A valine on a strand of the target offered a binder two things at once: a greasy side chain to lean on and a backbone open to hydrogen bonding. The target was a DUF1203 domain-containing protein from Roseobacteraceae, and facing it was a helical minibinder of 66 residues. Every structure and outcome we will discuss was computed, and nothing was measured.

The target sequence, possibly a single domain: MSYRITGLSPAPFTSLFGLSDAALAAQGAERVIADAPNCYPDRITMRDAEVGESLLLLNYQHQPASSPYQSSHAIFVLEGAETTYCAIDEIPPVMSHRLLSLRGFNAVDKIEDGRVVPGAEADATIRDMLDNDKIRYIHAHNAGHGCYAGLIERG

The starting binder: GLTDDQVLMRLAGDMEEFFSKGLFTEEEKKKLLDLYNKAMFKGDKEAFKELMEYADEKFAEKMAAQ

Folding the sequences together gives this model.
Amino acid sequence: MSYRITGLSPAPFTSLFGLSDAALAAQGAERVIADAPNCYPDRITMRDAEVGESLLLLNYQHQPASSPYQSSHAIFVLEGAETTYCAIDEIPPVMSHRLLSLRGFNAVDKIEDGRVVPGAEADATIRDMLDNDKIRYIHAHNAGHGCYAGLIERG
Amino acid sequence: GLTDDQVLMRLAGDMEEFFSKGLFTEEEKKKLLDLYNKAMFKGDKEAFKELMEYADEKFAEKMAAQ
Repeated sequence: MSYRITGLSPAPFTSLFGLSDAALAAQGAERVIADAPNCYPDRITMRDAEVGESLLLLNYQHQPASSPYQSSHAIFVLEGAETTYCAIDEIPPVMSHRLLSLRGFNAVDKIEDGRVVPGAEADATIRDMLDNDKIRYIHAHNAGHGCYAGLIERG
Repeated sequence: GLTDDQVLMRLAGDMEEFFSKGLFTEEEKKKLLDLYNKAMFKGDKEAFKELMEYADEKFAEKMAAQ
């Protein structure tokens, strides 16, 4: 069984790139300059921003389903990001150095299974979860802060 | 007062920090994660209680050793 990890499309965010701080605030977003390594995970390119890079902090509805599991969280996106991360059978470093909460959703967008696992050890857990045919997709979240981290599907 | 969910999220952050520093043995890490998953995803109230007791003991032990 292969799996694929996918970042967010930049398309919903491109209209925010380059706006003034006031214009961003009017849309509920905030510009943040990364001031430490490994602290600012970009959800489009699936890497941590380097010190000095600009990100947008904004609310993202990662589970839009009309269900009790509908939810959103604050996320970072790298300002100017152009290309969505996508990789087969690989855990990006932005996930591998964090503790992950993996939420497996079924065909009606309800949680079928959930696991907290160190990101460096997630490969086997992902494969085990996806061996369950009821799981249609997995949302990864950072366990400590609850932030949406990425989409995991059969590859 | 923190809710059980807020306590679990705070604990996940603490576990992440100590795991990254190598402060727990593999056996301790496995026990913490097993209890955490039962408390978080299975609604296991006994696992939650055992987790809080075990975590309090082990974090205190590792902090004292530094």

That valine was Val116, and like every residue here numbered 97 or above, it belonged to the target. On the binder's first helix, Ala12 rested on Ala143, while Met15, Glu16 and Phe19 gathered around Leu99. On the second, Lys29 formed a salt bridge with Glu121, Leu33 met Pro118, and Tyr36, Asn37 and Phe41 covered Val116 and its neighbours. Each variant was made from the best design so far, which we will call the parent.

## Variant 1: Y36L

Versus the parent, the Y36L variant was predicted to be the stronger binder. Leucine packed against Val116 as tyrosine had, so a compact aliphatic side chain may simply have fitted the valine better. Elsewhere, Met15 and Phe19 left Leu99, and the binder's Glu26 no longer sat near the like charge of Glu121. This variant became the parent.

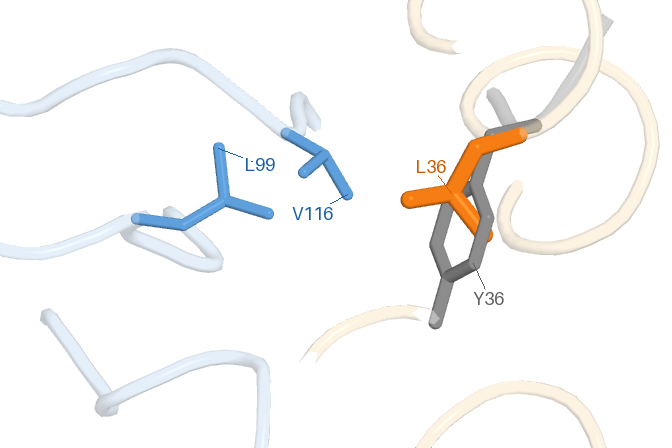
Y36L, with the old side chain in gray, the new one in orange, and the target's Leu99 and Val116 in blue. These views use one predicted model apiece and draw its polar contacts as dashes; the discussion ignores those that don't recur across predictions.

## Variant 2: F41K

The thing to know about F41K is that it greatly weakened the predicted interaction. Phe41 had lain across the strand around Gly114 and Arg115, and with lysine the binder could not be placed reliably. A flexible cation was probably a poor substitute for a flat ring, especially beside an arginine. The parent stayed.

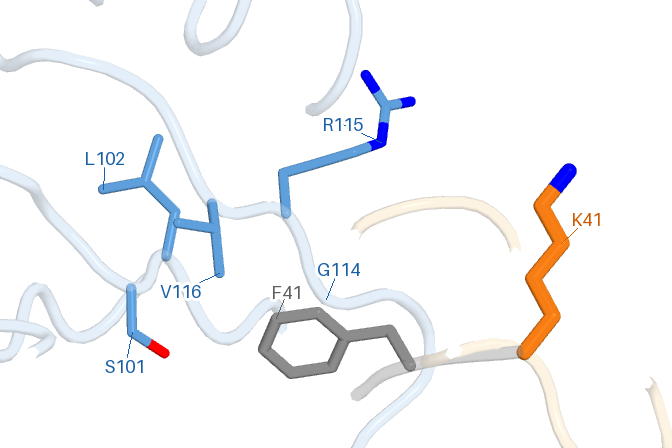
F41K beside the target's Gly114, Arg115 and Val116.

## Variant 3: M9Q and N37Q

M9Q with N37Q, against the parent: stronger, by prediction. Gln9 only grazed the loop from Ala143 to Gly146, much as methionine had. Gln37 kept asparagine's hydrogen bond to the Val116 backbone and extended its packing to Gly114 and Arg115. Phe41 also reached Arg103, while Lys42 lost a salt bridge with Asp113. The longer amide at 37 was a plausible contributor, though neither change was tested alone. Both were carried forward.

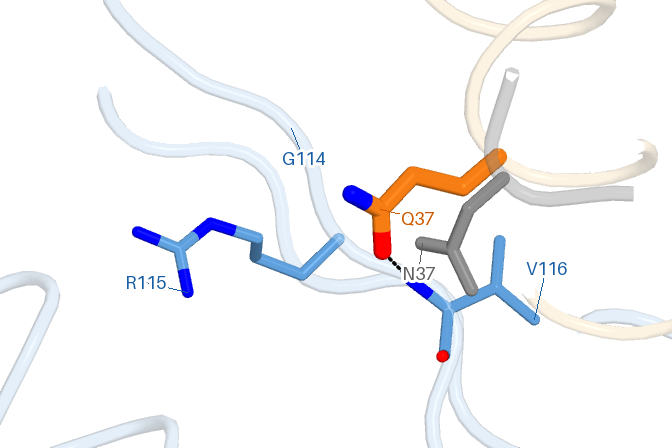
N37Q alongside the target's Gly114, Arg115 and Val116.

## Variant 4: D14K, S20H and K30N

Following D14K, S20H and K30N, the binder was expected to hold the target more tightly. Positions 14 and 30 had no lasting contact with the target before or after. Ser20 had none either, but His20 hydrogen-bonded to the backbone of His97, and Phe19 returned to Leu99. Histidine's longer reach may have secured this end of the first helix, although the altered charges could also have mattered. All three changes entered the parent.

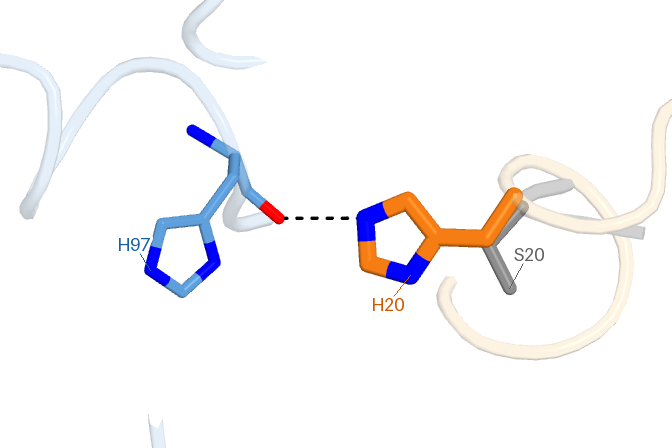
S20H next to the target's His97.

## Variant 5: A12W and L36F

Once the binder acquired A12W and L36F, the modelled complex was far less stable. Ala12 had sat against Ala143 and Leu36 against Val116, and the variant had no trustworthy arrangement on the target. The added bulk may have held the surfaces apart. Neither change was kept.

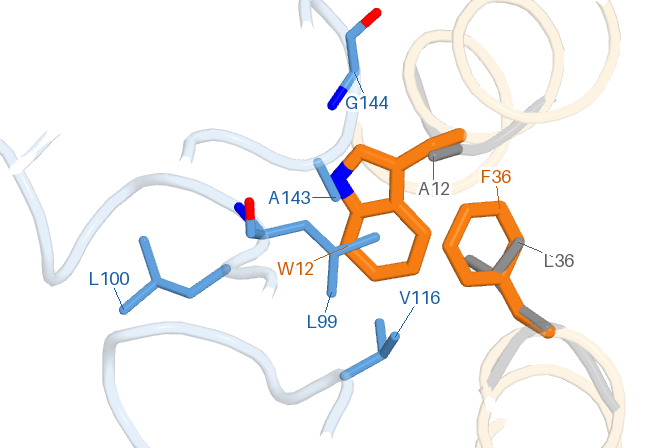
A12W and L36F laid onto the parent's pose, near the target's Leu99, Val116 and Ala143.

## Variant 6: F19P, L36F and Q37M

The variant with F19P, L36F and Q37M was predicted to be a much weaker binder than the parent. Its placement was too uncertain to show what became of the contacts with Leu99, Arg115 and Val116. Proline tends to disrupt helices, and methionine lacks the amide of Gln37, so there were several possible causes. The parent stood.

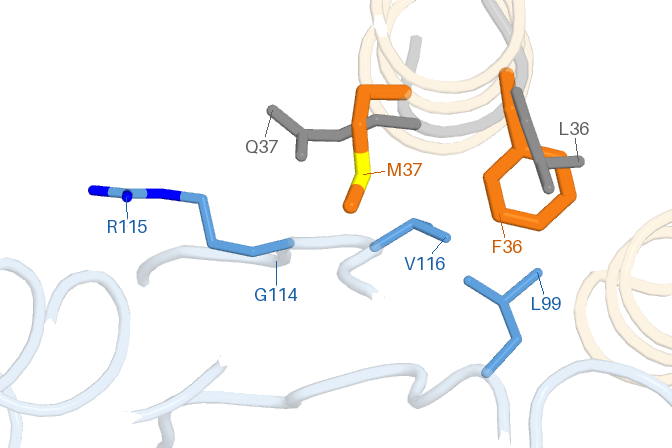
Q37M and L36F laid onto the parent's pose, by the target's Arg115 and Val116.

## Variant 7: A12M and F41Y

Together, A12M and F41Y sharply weakened the computed interaction. Met12 still touched Ala143, and Tyr41 kept the ring's packing on Arg103, Gly114 and Arg115 while adding a hydrogen bond to Ser101. Those contacts did not explain the loss, though crowding at 12 was one possibility. The pair was dropped.

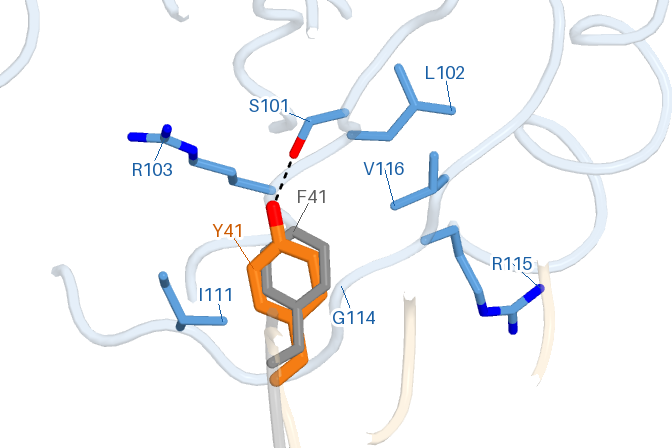
F41Y among the target's Ser101, Arg103, Gly114 and Arg115.

## Variant 8: R10A, A12G and L36F

R10A, A12G and L36F, against the parent: far weaker in the prediction. Ala10 lost arginine's light touch on Gly144, and Gly12 gave up Ala143, merely brushing Leu99 and Gly144. Phe36 reached Ala143 as well as Val116, and Met15 and Phe41 gained packing too. Perhaps those gains could not offset a glycine, which removes a methyl group and tends to loosen a helix. None was retained.

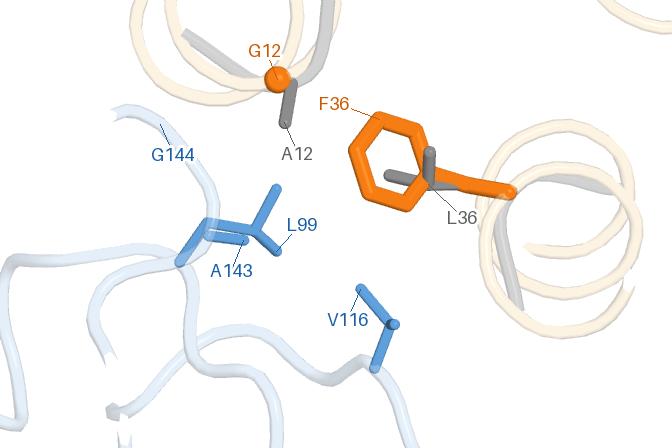
A12G and L36F with the target's Leu99, Val116, Ala143 and Gly144.

## Variant 9: E16H

Following E16H, the binder was predicted to bind less tightly. His16 still lay against Arg98 and Leu99, but its backbone hydrogen-bond partner was His97, where glutamate's had been Leu99. Meanwhile His20 lost its own bond to His97, and Phe19 came off Leu99. The binder's two histidines may have competed, and glutamate's charge probably suited nearby Arg98 better. Glu16 remained.

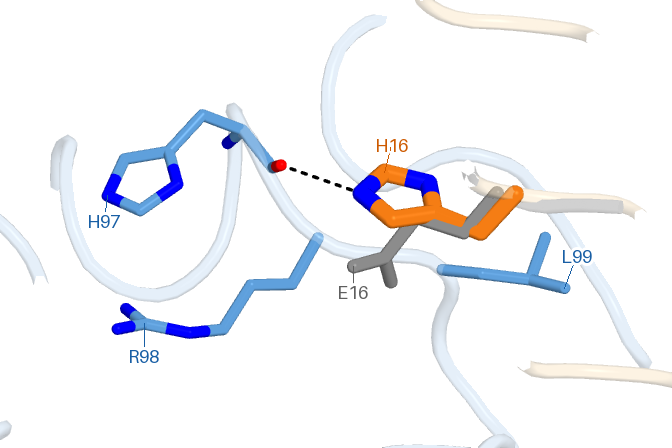
E16H against the target's His97, Arg98 and Leu99.

## Variant 10: A12M and H20L

With A12M and H20L, the complex was expected to be much less stable. Met12 stayed on Ala143, but Leu20, whose side chain cannot hydrogen-bond, only skimmed His97. Gln37 left Val116 and bonded to the Gly114 backbone instead, and Glu26 again approached Glu121. Such distant effects suggested that the binder had shifted. Both changes were discarded.

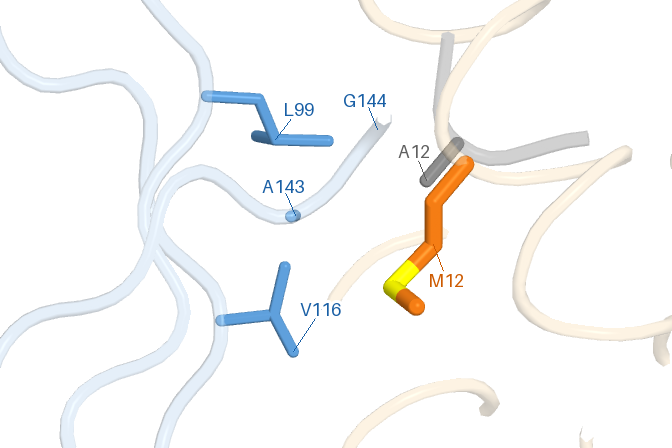
A12M near the target's Leu99, Val116, Ala143 and Gly144.

## Variant 11: L33M

Versus the parent, L33M gave a far weaker predicted binder. Both leucine and methionine packed on Pro118, so the contacts offered no explanation. Conceivably, branched leucine matched the proline ring better than a more flexible chain could. Leu33 was kept.

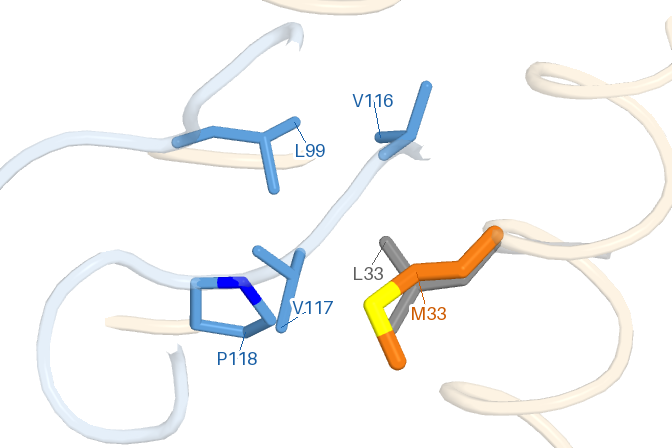
L33M beside the target's Val116, Val117 and Pro118.

## Variant 12: R10Y and F41T

The thing to know about R10Y with F41T is that the modelled interaction weakened greatly. Tyr10 lost the glancing contact with Gly144, and Thr41 held Gly114 without reaching Arg103 or Arg115. Met40 picked up Ala143, while Phe19 left Leu99. Threonine was probably too small to cover what the ring had covered, though its effect was not isolated. The parent was unchanged.

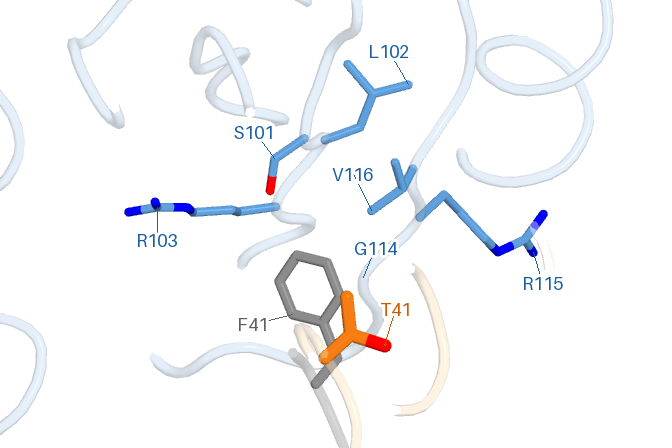
F41T facing the target's Arg103, Gly114 and Arg115.

## Variant 13: A12L and F41W

A12L plus F41W, against the parent: much weaker, as computed. Leu12 remained on Ala143, and Trp41 added Ile111 to phenylalanine's partners. Gln37 gained a bond to the Gly114 backbone, but His20 lost its bond to His97. The larger side chains may have nudged the binder out of its seat, and neither was adopted.

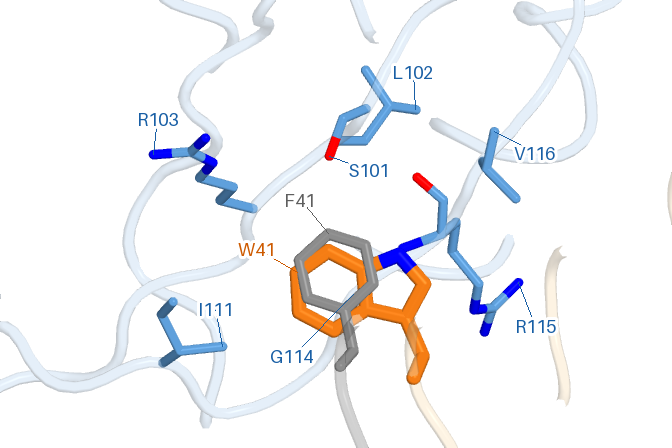
F41W among the target's Arg103, Ile111, Gly114 and Arg115.

## Variant 14: Q9F, H20V and L36Y

After Q9F, H20V and L36Y, the binder was expected to bind far less tightly. Phe9 settled on Gly146, where glutamine had only hovered, but Val20 lost the bond to His97. Tyr36 stayed on Val116, Met15 regained Leu99, and Leu33 came away from Pro118. The missing hydrogen bond and the reversal of Y36L were both likely costs. The parent stayed.

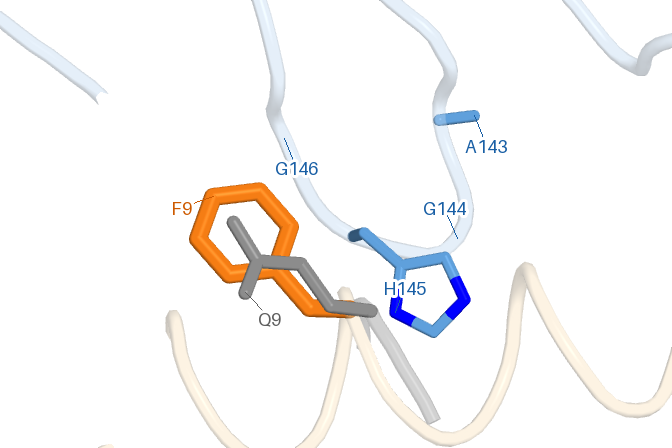
Q9F by the target's Ala143, Gly144, His145 and Gly146.

## Variant 15: Q9M, A12S and L33Y

Once the binder took on Q9M, A12S and L33Y, the predicted complex was far less stable. In the parent, positions 9 and 12 faced the Ala143 loop and Leu33 faced Pro118, but no dependable pose emerged for the variant. Since even methionine had fared badly at 33, tyrosine was a reasonable suspect, as was polar serine at 12. All three were set aside.

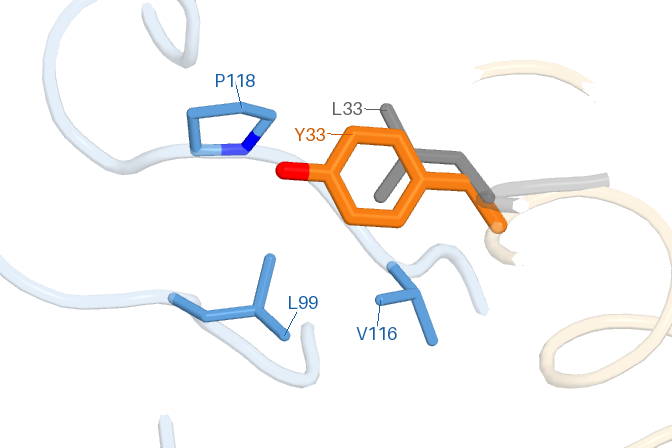
L33Y laid onto the parent's pose, near the target's Leu99, Val116 and Pro118.

## Variant 16: L32M and F41Y

Compared with the parent, the variant with L32M and F41Y was predicted to be the weaker binder. Position 32 made no consistent target contact either way. Tyr41 again bonded to Ser101, this time trading Arg115 for Ile111. The loss was smaller than when F41Y came with A12M, which hinted at a cost of bulk at 12, but neither pairing beat the parent, and it was retained.

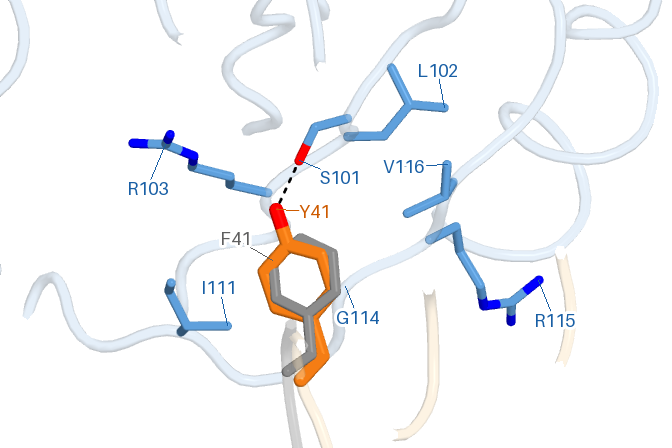
F41Y with the target's Ser101, Arg103, Ile111 and Gly114.

## Variant 17: M15W and Q37Y

M15W with Q37Y severely weakened the predicted interaction. Met15 had scarcely reached Leu99, while Gln37 had packed on the strand and bonded to the Val116 backbone. The variant could not be positioned with confidence, perhaps because the large rings did not fit or because the amide was gone. Neither change was carried forward.

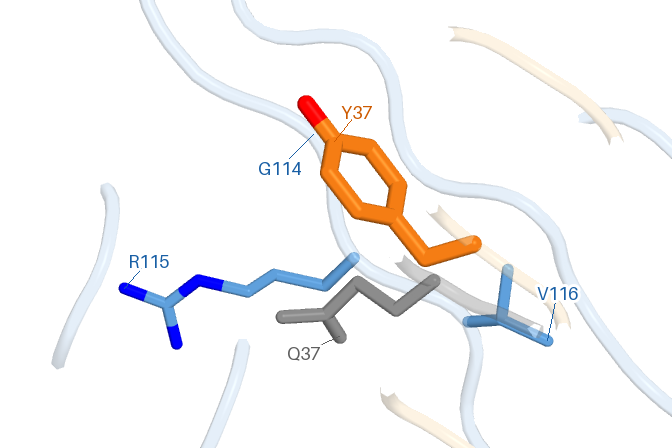
Q37Y laid onto the parent's pose, along the target's Gly114, Arg115 and Val116.

## What this target wants

The best design was variant 4, carrying M9Q, D14K, S20H, K30N, Y36L and N37Q. It was predicted to bind far better than the start, with a confidently modelled interface.

Its sequence: GLTDDQVLQRLAGKMEEFFHKGLFTEEEKNKLLDLLQKAMFKGDKEAFKELMEYADEKFAEKMAAQ

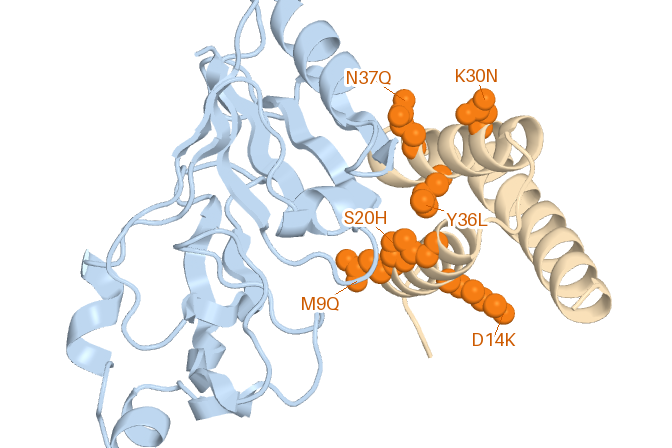
The final complex, with the target in pale blue, the binder in pale orange, and side chains that differ from the start as orange spheres.

The predictions favored polar side chains that reached the target's backbone: Glu16 to Leu99, His20 to His97, and Gln37 to Val116. Around these they favored modestly sized hydrophobic groups, with Ala12 on Ala143, Leu33 on Pro118 and Leu36 on Val116, plus the plain ring of Phe41 across Arg103, Gly114 and Arg115. Phe19 on Leu99 and the salt bridge from Lys29 to Glu121 completed the interface, though neither was tested on its own.

The clearest things to avoid came from single changes: histidine at 16, methionine at 33, tyrosine at 36 and lysine at 41. Less directly, every combination that replaced Ala12, His20, Gln37 or Phe41, or put a ring back at 36, also fared worse. Several of those variants gained contacts, so what the predictions seemed to favor was a close fit that preserved the backbone hydrogen bonds without extra bulk.